# Design review: a minibinder against ribosomal protein bS6

The target was the bacterial small ribosomal subunit protein bS6.

Target sequence: MQRMRFYEVTFIVDDQIGEESIKAEVKKIEDFIGNNGGKVEKTGSLGTRRFAYPIKKREHGYYSFIQFWADPPLLPSLESSLRLDEAILRYLIVAAPKKHSEEQNREESPETSEER

Starting binder sequence: QLSDEEFLKIYIKIFENALKEYREKYGGNKESSKDYLMRVYFDLIASAPEGQMKIVYRAYQEVLEAIQ

Predicted structure:
């Protein structure tokens, strides 16, 4: 299989583990992707945010996302890794549109060319 | 028991209402509206049942693509 697909993982880290451990959790996910033949495109965060309802008696957590390229078989192993990580309160892996990663890099939108 | 399509419509309404309230309160532009919608998306992922998280994503993408 020579084609990688574009994905996004959204996840919430238990912020009670502290800032250094939070950074380590994000890096762990990035390294997992890179060490298993994927390629991280972008990592971002919304920082610590308050939940509308408690999760595992937490009132807030650290929100982050990673956009990456991977062969589809990487996903079950990534999901297993996230499921077993007690510091990860929630996660979601989705196939993402490539245009999501393009907004900062290129502005060749058809709508711009249709301006009247 | 609601179907997936019925939940999708509910989540779309939630995103649309959140965006409307944001714009009424802060006047936001296209870029700030997209940033706010992403924050709402993360909050819903935190609170939604696990079986509904992909429906939340679908709703988010539909409303995101519609932002003017």
């Amino acid at each position: 299989m020579q084609r990688m697909r574009f994905y996004e993982v959204t996840f919430i880290v238990d912020d009670q583990i502290g800032e250094e451990s939070i950074k380590a959790e994000v890096k762990k996910i990035e390294d997992f992707i890179g060490n298993n033949g994927g390629k991280v495109e972008k990592t971002g965060s919304l920082g610590t945010r308050r939940f509308a309802y408690p999760i595992k008696k937490r009132e807030h957590g650290y929100y982050s996302f990673i956009q990456f390229w991977a062969d589809p078989p990487l996903l079950p192993s990534l999901e297993s890794s996230l499921r077993l990580d007690e510091a990860i309160l929630r996660y979601l892996i989705v196939a993402a549109p490539k245009k999501h990663s393009e907004e900062q890099n290129r502005e060749e939108s058809p709508e711009t060319s249709e301006e009247r | 028991q609601l179907s997936d399509e019925e939940f999708l419509k509910i989540y779309i309404k939630i995103f649309e209402n959140a965006l409307k309230e944001y714009r009424e309160k802060y006047g936001g532009n296209k870029e700030s509206s997209k940033d706010y919608l992403m924050r709402v998306y993360f909050d819903l992922i935190a609170s939604a049942p696990e079986g509904q998280m992909k429906i939340v994503y679908r709703a988010y993408q539909e409303v995101l693509e519609a932002i003017q």

All structures and binding effects here were computed rather than measured, and they may be mistaken.

## 1. I45E and Y57R

In the starting binder, I45 on helix 2 made a backbone hydrogen bond to target R90, and Y57 on helix 3 rested against target V94. With I45E and Y57R introduced, binding was predicted to weaken sharply. The variant could not be placed reliably on the target. Putting charges near a largely nonpolar patch of sheet may have been costly, though neither substitution was tested alone.

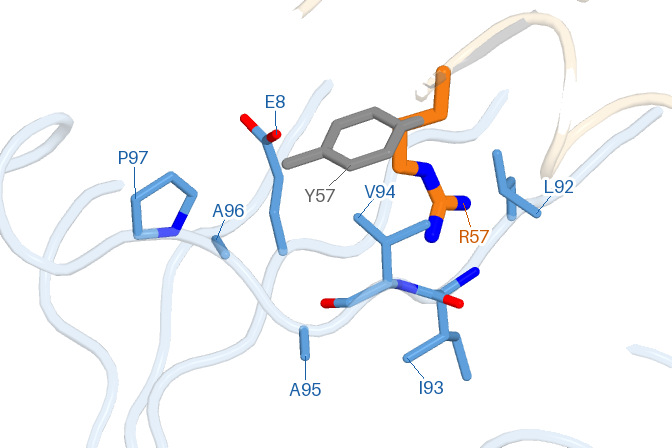
Y57R, laid onto the earlier design's pose near target V94 and A95, with the old side chain gray, the new one orange and target residues blue. Throughout, dashed lines are the polar contacts of just the one model drawn; the description keeps to bonds found in a majority of the models.

## 2. M38L and A46L

On binder helix 2, M38 touched target L46, while A46 sat against target F51 and hydrogen-bonded through its backbone to target R90. Bearing M38L and A46L, the binder was predicted to bind far less strongly than the starting design. No dependable binding geometry emerged. Leucine may have been too bulky for the alanine's place, but the loss of the flexible methionine could also have mattered.

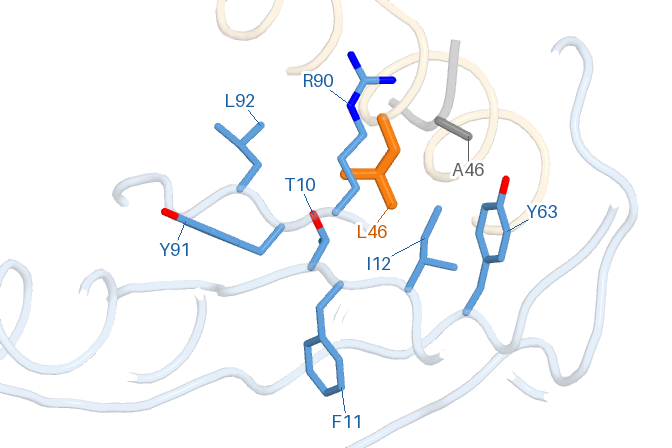
A46L, shown with target I12, Y63 and R90.

## 3. Y41Q, F42Y and Y57L

Binder F42, on helix 2, lay across target T10, L46, Y63, S64 and F65. Its neighbor Y41 grazed target T10 and L92, and Y57 met target V94. Evaluated together, Y41Q, F42Y and Y57L gave much weaker predicted binding, so the starting sequence remained the working design. The modelled complex was too uncertain to assign contacts. Removing two aromatic rings and adding a hydroxyl to a closely packed third were all plausible costs.

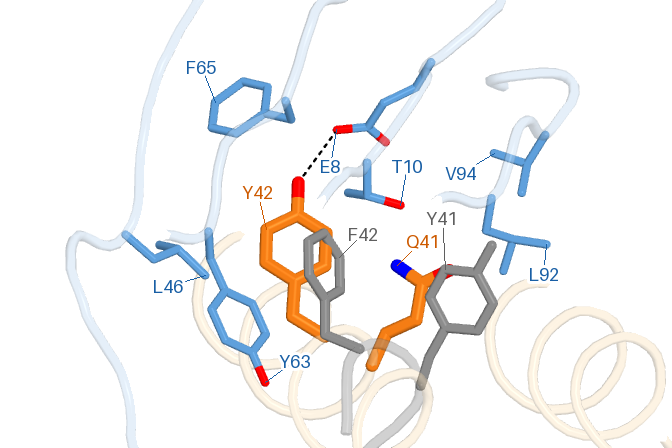
F42Y and Y41Q, shown with target T10, L46, Y63 and F65.

## 4. M38R, D43M and Y60W

On binder helix 2, M38 leaned on target L46 and D43 formed a salt bridge with target R49. Y60, on helix 3, had no lasting target contact. When M38R, D43M and Y60W were introduced, predicted binding improved, and this variant became the working design.

R38 formed a salt bridge with target E8 and lay against target F65. M43 only brushed target Y63, as W60 did target E8. Elsewhere, binder Y41 settled onto target T10, and binder Y57 gained a hydrogen bond to the backbone of target A95. Arginine seemed well suited to its site, offering a charge for the glutamate and a long stem for the ring, although the gain belonged to the three substitutions jointly.

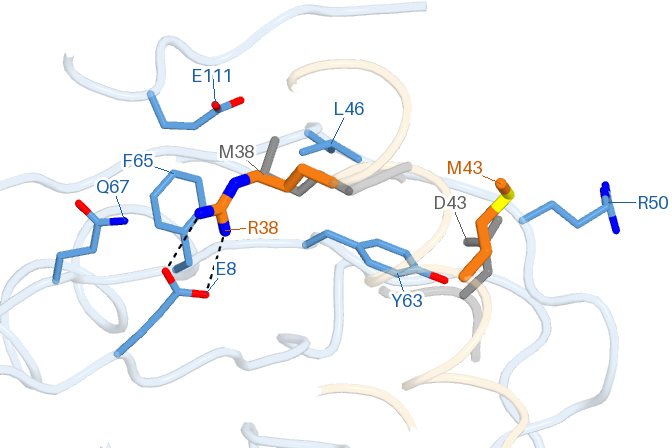
M38R and D43M, shown with target E8, Y63 and F65.

## 5. R39E and A46L

Binder R39, on helix 2, touched target L46 and lay near the like charge of target R49. A46 fitted against target F51 and Y63, with its backbone bonded to target R90. Bearing R39E and A46L, the binder was expected to bind far less strongly than the working design. Its position on the target was unresolved. A glutamate near target R49 looked reasonable by charge, so crowding by the leucine, also present in variant 2, was the likelier explanation.

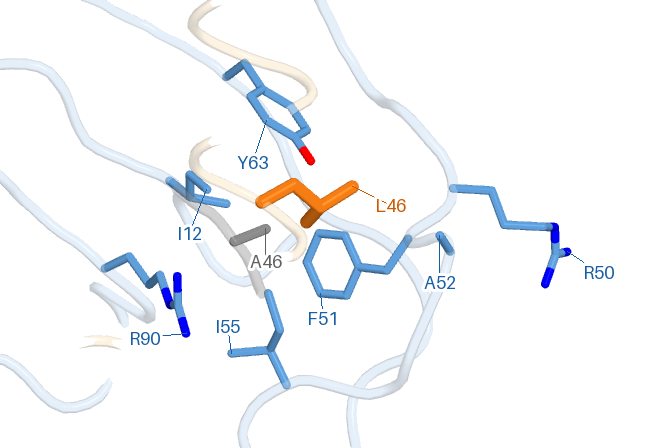
A46L, shown with target F51, Y63 and R90.

## 6. K34I and F42M

On binder helix 2, K34 made no persistent target contact, whereas F42 covered target T10, L46, Y63 and F65. Evaluation of K34I with F42M gave much stronger predicted binding than the working design, and both were carried forward.

M42 kept the ring's partners and added target S64. I34 made no stable contact, and binder Y41 lost its close fit on target T10. A flexible methionine may have followed this surface better than a rigid ring. The modest contact changes did not account for so large a gain, however, and K34I may have contributed indirectly.

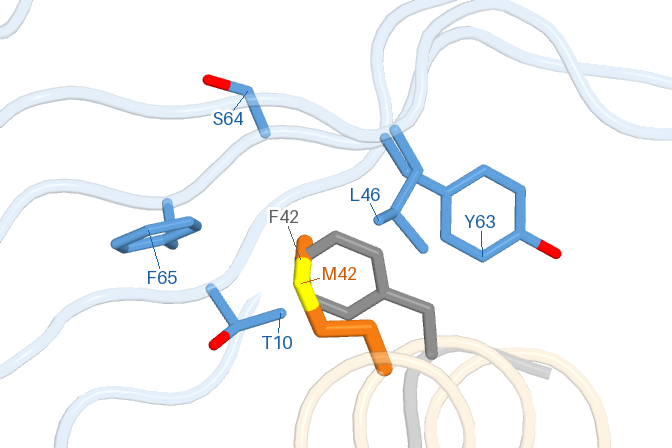
F42M, shown with target T10, L46, Y63, S64 and F65.

## 7. K30R and Y41L

Binder K30 had no regular target partner, and Y41, also on helix 2, only skimmed target E8, T10 and L92. With K30R and Y41L introduced, predicted binding weakened greatly. No trustworthy placement was found. The tyrosine's light contacts did not explain the loss, though its ring may have supported the binder's fold or covered the edge of the interface.

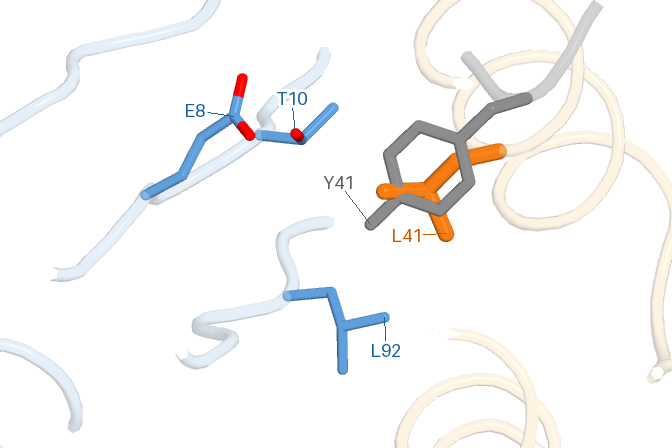
Y41L, shown with target E8, T10 and L92.

## 8. Y57N and Q61K

On binder helix 3, Y57 lay on target V94 and hydrogen-bonded to the backbone of target A95, while Q61 rested on target P97. Carrying Y57N and Q61K, the binder was predicted to bind much less strongly. The complex could not be modelled with confidence. Asparagine was probably too short to reproduce the tyrosine's packing and hydrogen bond, and the lysine may have added to the loss.

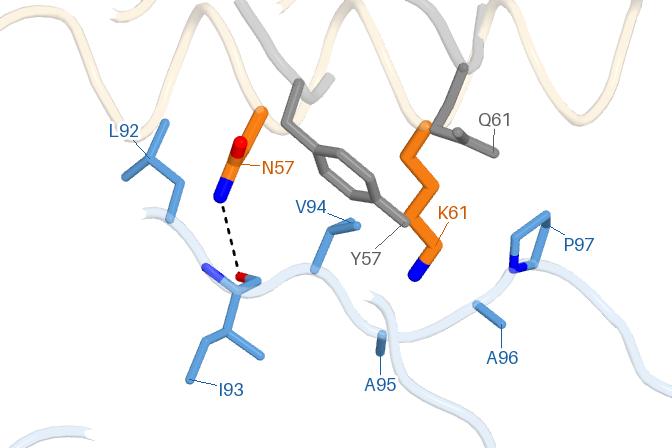
Y57N and Q61K, shown with target V94, A95 and P97.

## 9. M42W and I45Q

Binder M42 occupied the patch formed by target T10, L46, Y63, S64 and F65. One turn along helix 2, the backbone of I45 bonded to target R90. Evaluated as a pair, M42W and I45Q gave far weaker computed binding than the working design. The variant had no well-defined binding mode. Tryptophan may have overfilled the patch, while glutamine removed a nonpolar side chain beside it.

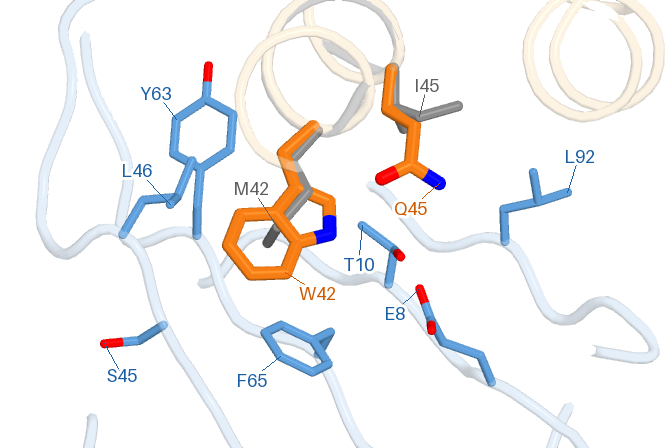
M42W and I45Q, laid onto the earlier design's pose near target T10, Y63, F65 and L92.

## 10. K13E and R39Q

Binder K13, on helix 1, had no sustained target contact. R39, on helix 2, lay against target L46 and close to positively charged target R49. Once K13E and R39Q were introduced, predicted binding improved, and the variant became the working design.

Q39 kept the contact with target L46 without the close pairing of like charges, and E13 did not engage the target. Relief of a repulsion particular to arginine's reach was one possible reason. An indirect effect of K13E was another, and the two could not be separated.

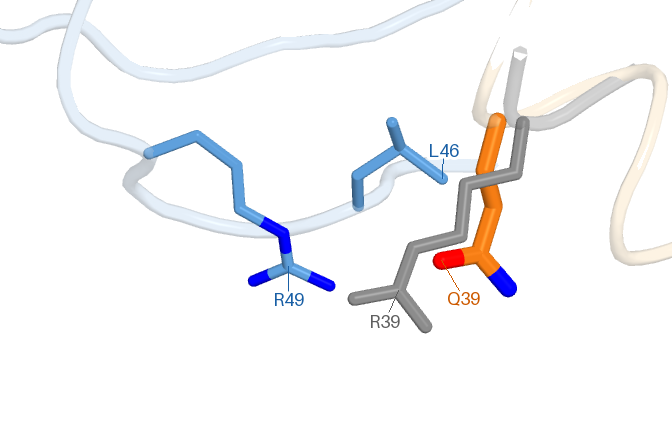
R39Q, shown with target L46 and R49.

## 11. D35E and S47A

On binder helix 2, D35 lacked a steady target partner, and S47 lightly touched target A52, Y53 and R90. Bearing D35E and S47A, the binder had about the same predicted affinity, and the working design was kept. E35 remained unengaged, and A47 just grazed target R90. The serine hydroxyl apparently contributed little at this rim.

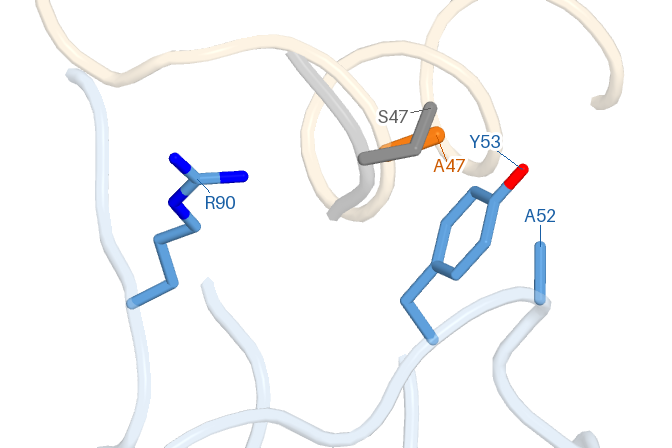
S47A, shown with target A52, Y53 and R90.

## 12. S33M and D35E

Binder S33 and D35 sat early in helix 2, neither in regular contact with the target. When evaluated, S33M with D35E was predicted to bind about as strongly as the working design, and it was not adopted. Neither longer side chain found a lasting partner, which suggested that these positions lay outside the binding surface.

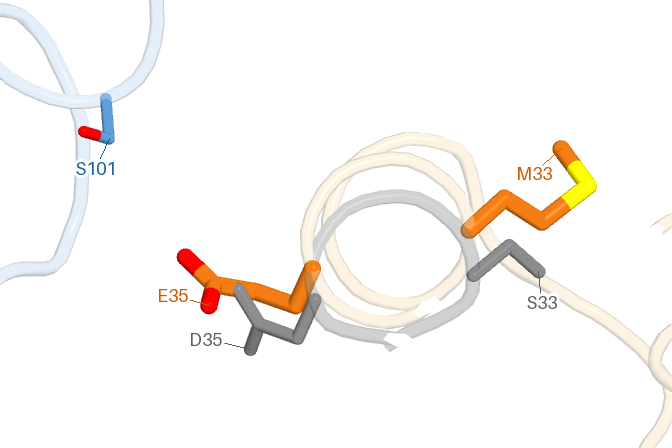
D35E and S33M, shown with target S101.

## 13. A48E and Q61M

Binder A48, in the loop after helix 2, made a backbone hydrogen bond to target R90, and Q61 on helix 3 met target P97. With A48E and Q61M introduced, modelled binding weakened sharply. E48 kept the backbone bond but gained no salt bridge with target R90, and M61 lost the proline contact. That loss may have loosened helix 3, although an unpaired charge in the loop could also have been costly.

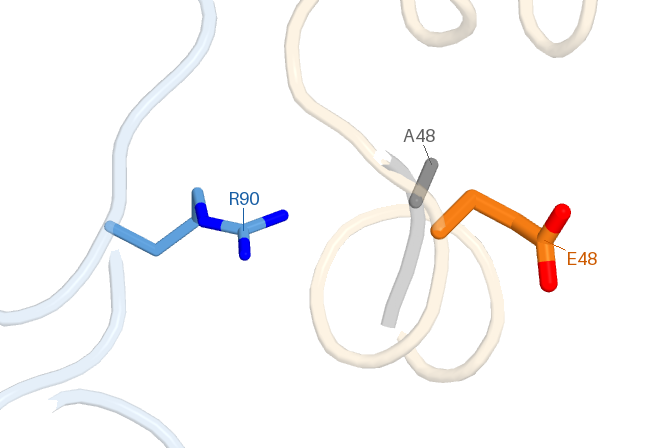
A48E, shown with target R90.

## 14. I45V and E50V

Binder I45, on helix 2, bonded through its backbone to target R90, which E50 on helix 3 only brushed. Bearing I45V and E50V, the binder was predicted to bind less strongly. V45 kept the hydrogen bond and packed against target T10 and L92, while V50 lay against target R90. These added contacts did not explain the decline. Valine's poor helix propensity, or the removal of a negative charge near the arginine, may have outweighed them.

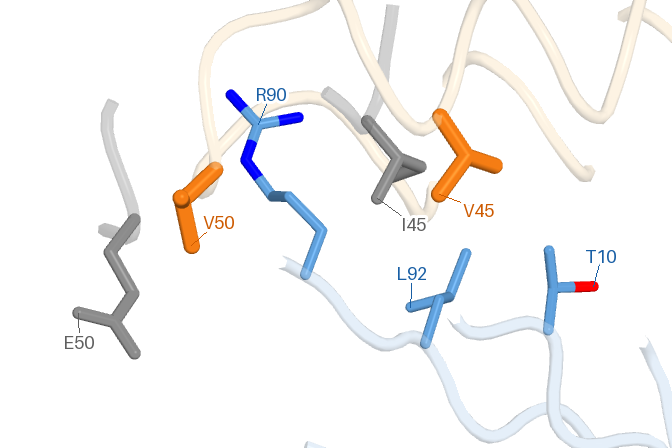
I45V and E50V, shown with target T10, R90 and L92.

## 15. E31H and R38S

On binder helix 2, E31 had no consistent target contact, while R38 paired with target E8 and rested on target F65. Evaluated together, E31H and R38S gave much weaker predicted binding than the working design. S38 lost both interactions and merely skimmed target Q104, and H31 made slight contact with target R106. Serine had neither the charge nor the reach of arginine, which probably accounted for the loss.

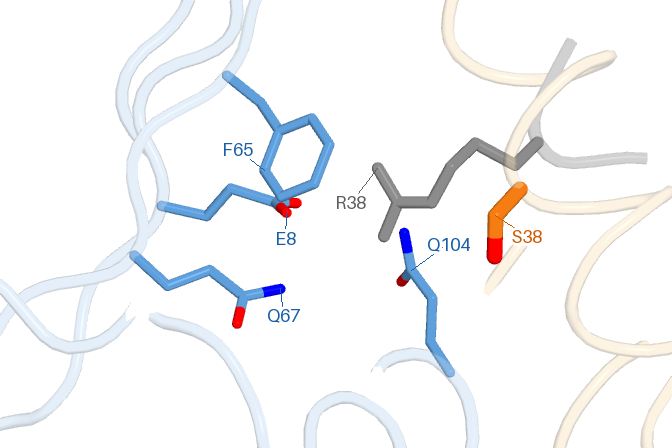
R38S, shown with target E8, F65 and Q104.

## 16. Y41E and A48S

Binder Y41, on helix 2, lay lightly against target E8, T10 and L92, and loop residue A48 held target R90 through its backbone. When Y41E and A48S were introduced, predicted binding fell steeply. S48 preserved the backbone bond, whereas E41 brought a negative charge close to target E8. Repulsion beside the salt bridge made by binder R38 was a likely cause, though a cost from the serine was not excluded.

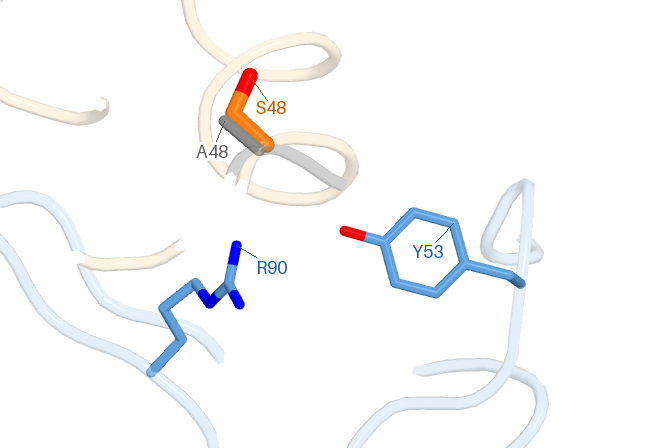
A48S, shown with target Y53 and R90.

## 17. F7I, D35E and Q39K

Binder F7 on helix 1 and D35 on helix 2 had no stable target contacts, while Q39 touched target L46. Carrying F7I, D35E and Q39K, the binder showed essentially unchanged predicted strength, so the working design stood. K39 still met target L46, and I7 and E35 found no partners. Unlike the earlier arginine, lysine showed no close approach to target R49, suggesting that a positive charge at binder position 39 was not harmful in itself.

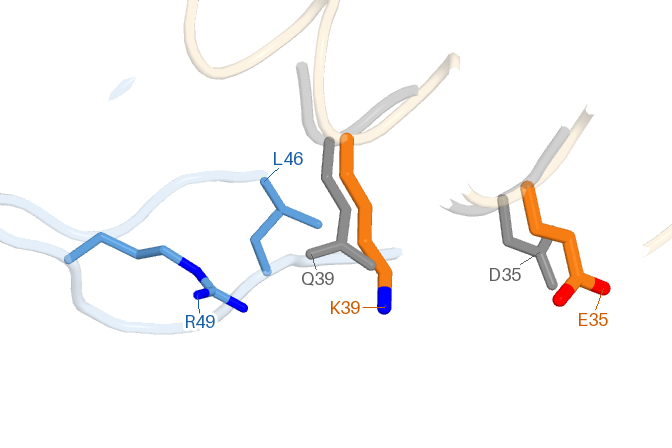
Q39K and D35E, shown with target L46 and R49.

## 18. A46I, A48K and M53A

Binder A46, on helix 2, nestled against target F51 and Y63, and both it and loop residue A48 made backbone bonds to target R90. M53, on helix 3, lay over target R90 and L92. Evaluation of A46I, A48K and M53A gave far weaker predicted binding than the working design. No reliable arrangement of the two proteins emerged. Added bulk at 46, a positive charge near target R90 and lost packing at 53 could each have disrupted this cluster.

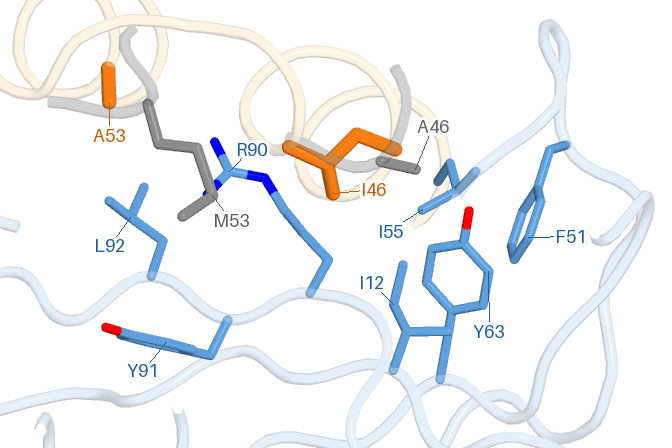
A46I and M53A, shown with target F51, Y63, R90 and L92.

## 19. M43Y and Q61L

Binder M43, on helix 2, made glancing contact with target R50 and Y63, and Q61 on helix 3 sat against target P97. With M43Y and Q61L introduced, binding was expected to weaken greatly. The placement was too doubtful to show new contacts. Tyrosine may have crowded the helix 2 interface, or leucine may have been a poor replacement for glutamine beside the proline.

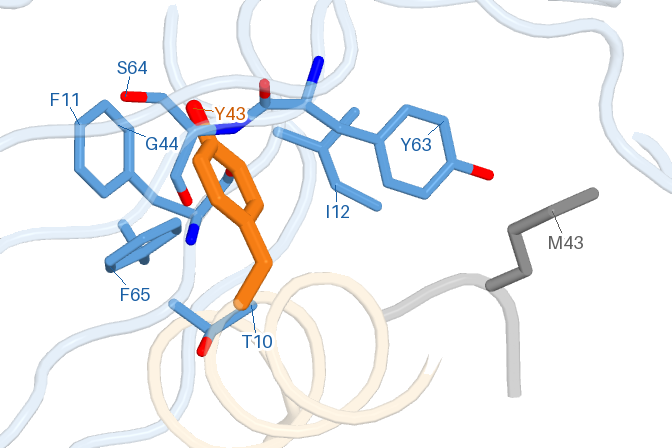
M43Y, laid onto the earlier design's pose near target T10, I12 and Y63.

## The final design and what the target favored

The best design overall was variant 10, with far stronger predicted binding than the start and a confidently modelled interface. It carried K13E, K34I, M38R, R39Q, F42M, D43M and Y60W.

Final binder sequence: QLSDEEFLKIYIEIFENALKEYREKYGGNKESSIDYLRQVYMMLIASAPEGQMKIVYRAWQEVLEAIQ

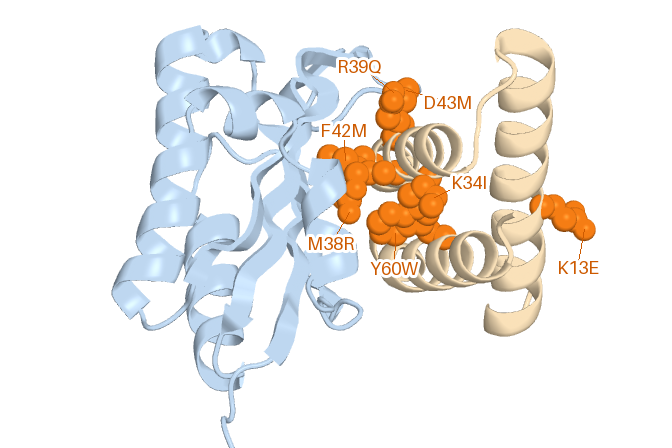
The whole final complex, with the target pale blue, the binder pale orange and side chains that differ from the start as orange spheres.

The predictions favored binder helices 2 and 3 lying against the target's sheet. Because substitutions always came in groups, the preferences at single positions remained inferences. On helix 2, they pointed to a long, positive side chain at 38 for target E8 and F65, and a flexible, nonpolar methionine at 42 for the patch around target T10, L46 and Y63. Either glutamine or lysine served at 39, against target L46.

Target R90 was held by the backbones of binder I45, A46 and A48, where the predictions favored keeping the isoleucine and both small alanines. On helix 3, the favored design placed M53 on target R90 and L92, the untested K54 on target L92, an aromatic, hydrogen-bonding Y57 at target V94 and A95, and Q61 on target P97. Binder Y41 also appeared worth keeping despite its light contacts.

The predictions disfavored variants with extra bulk at binder position 46, tyrosine or tryptophan at 42, an acid near target E8, polar residues at 45, shortened side chains at 38 or 53, or replacements at 48, 57 and 61. The substitutions tried at 7, 33, 35 and 47 made little predicted difference.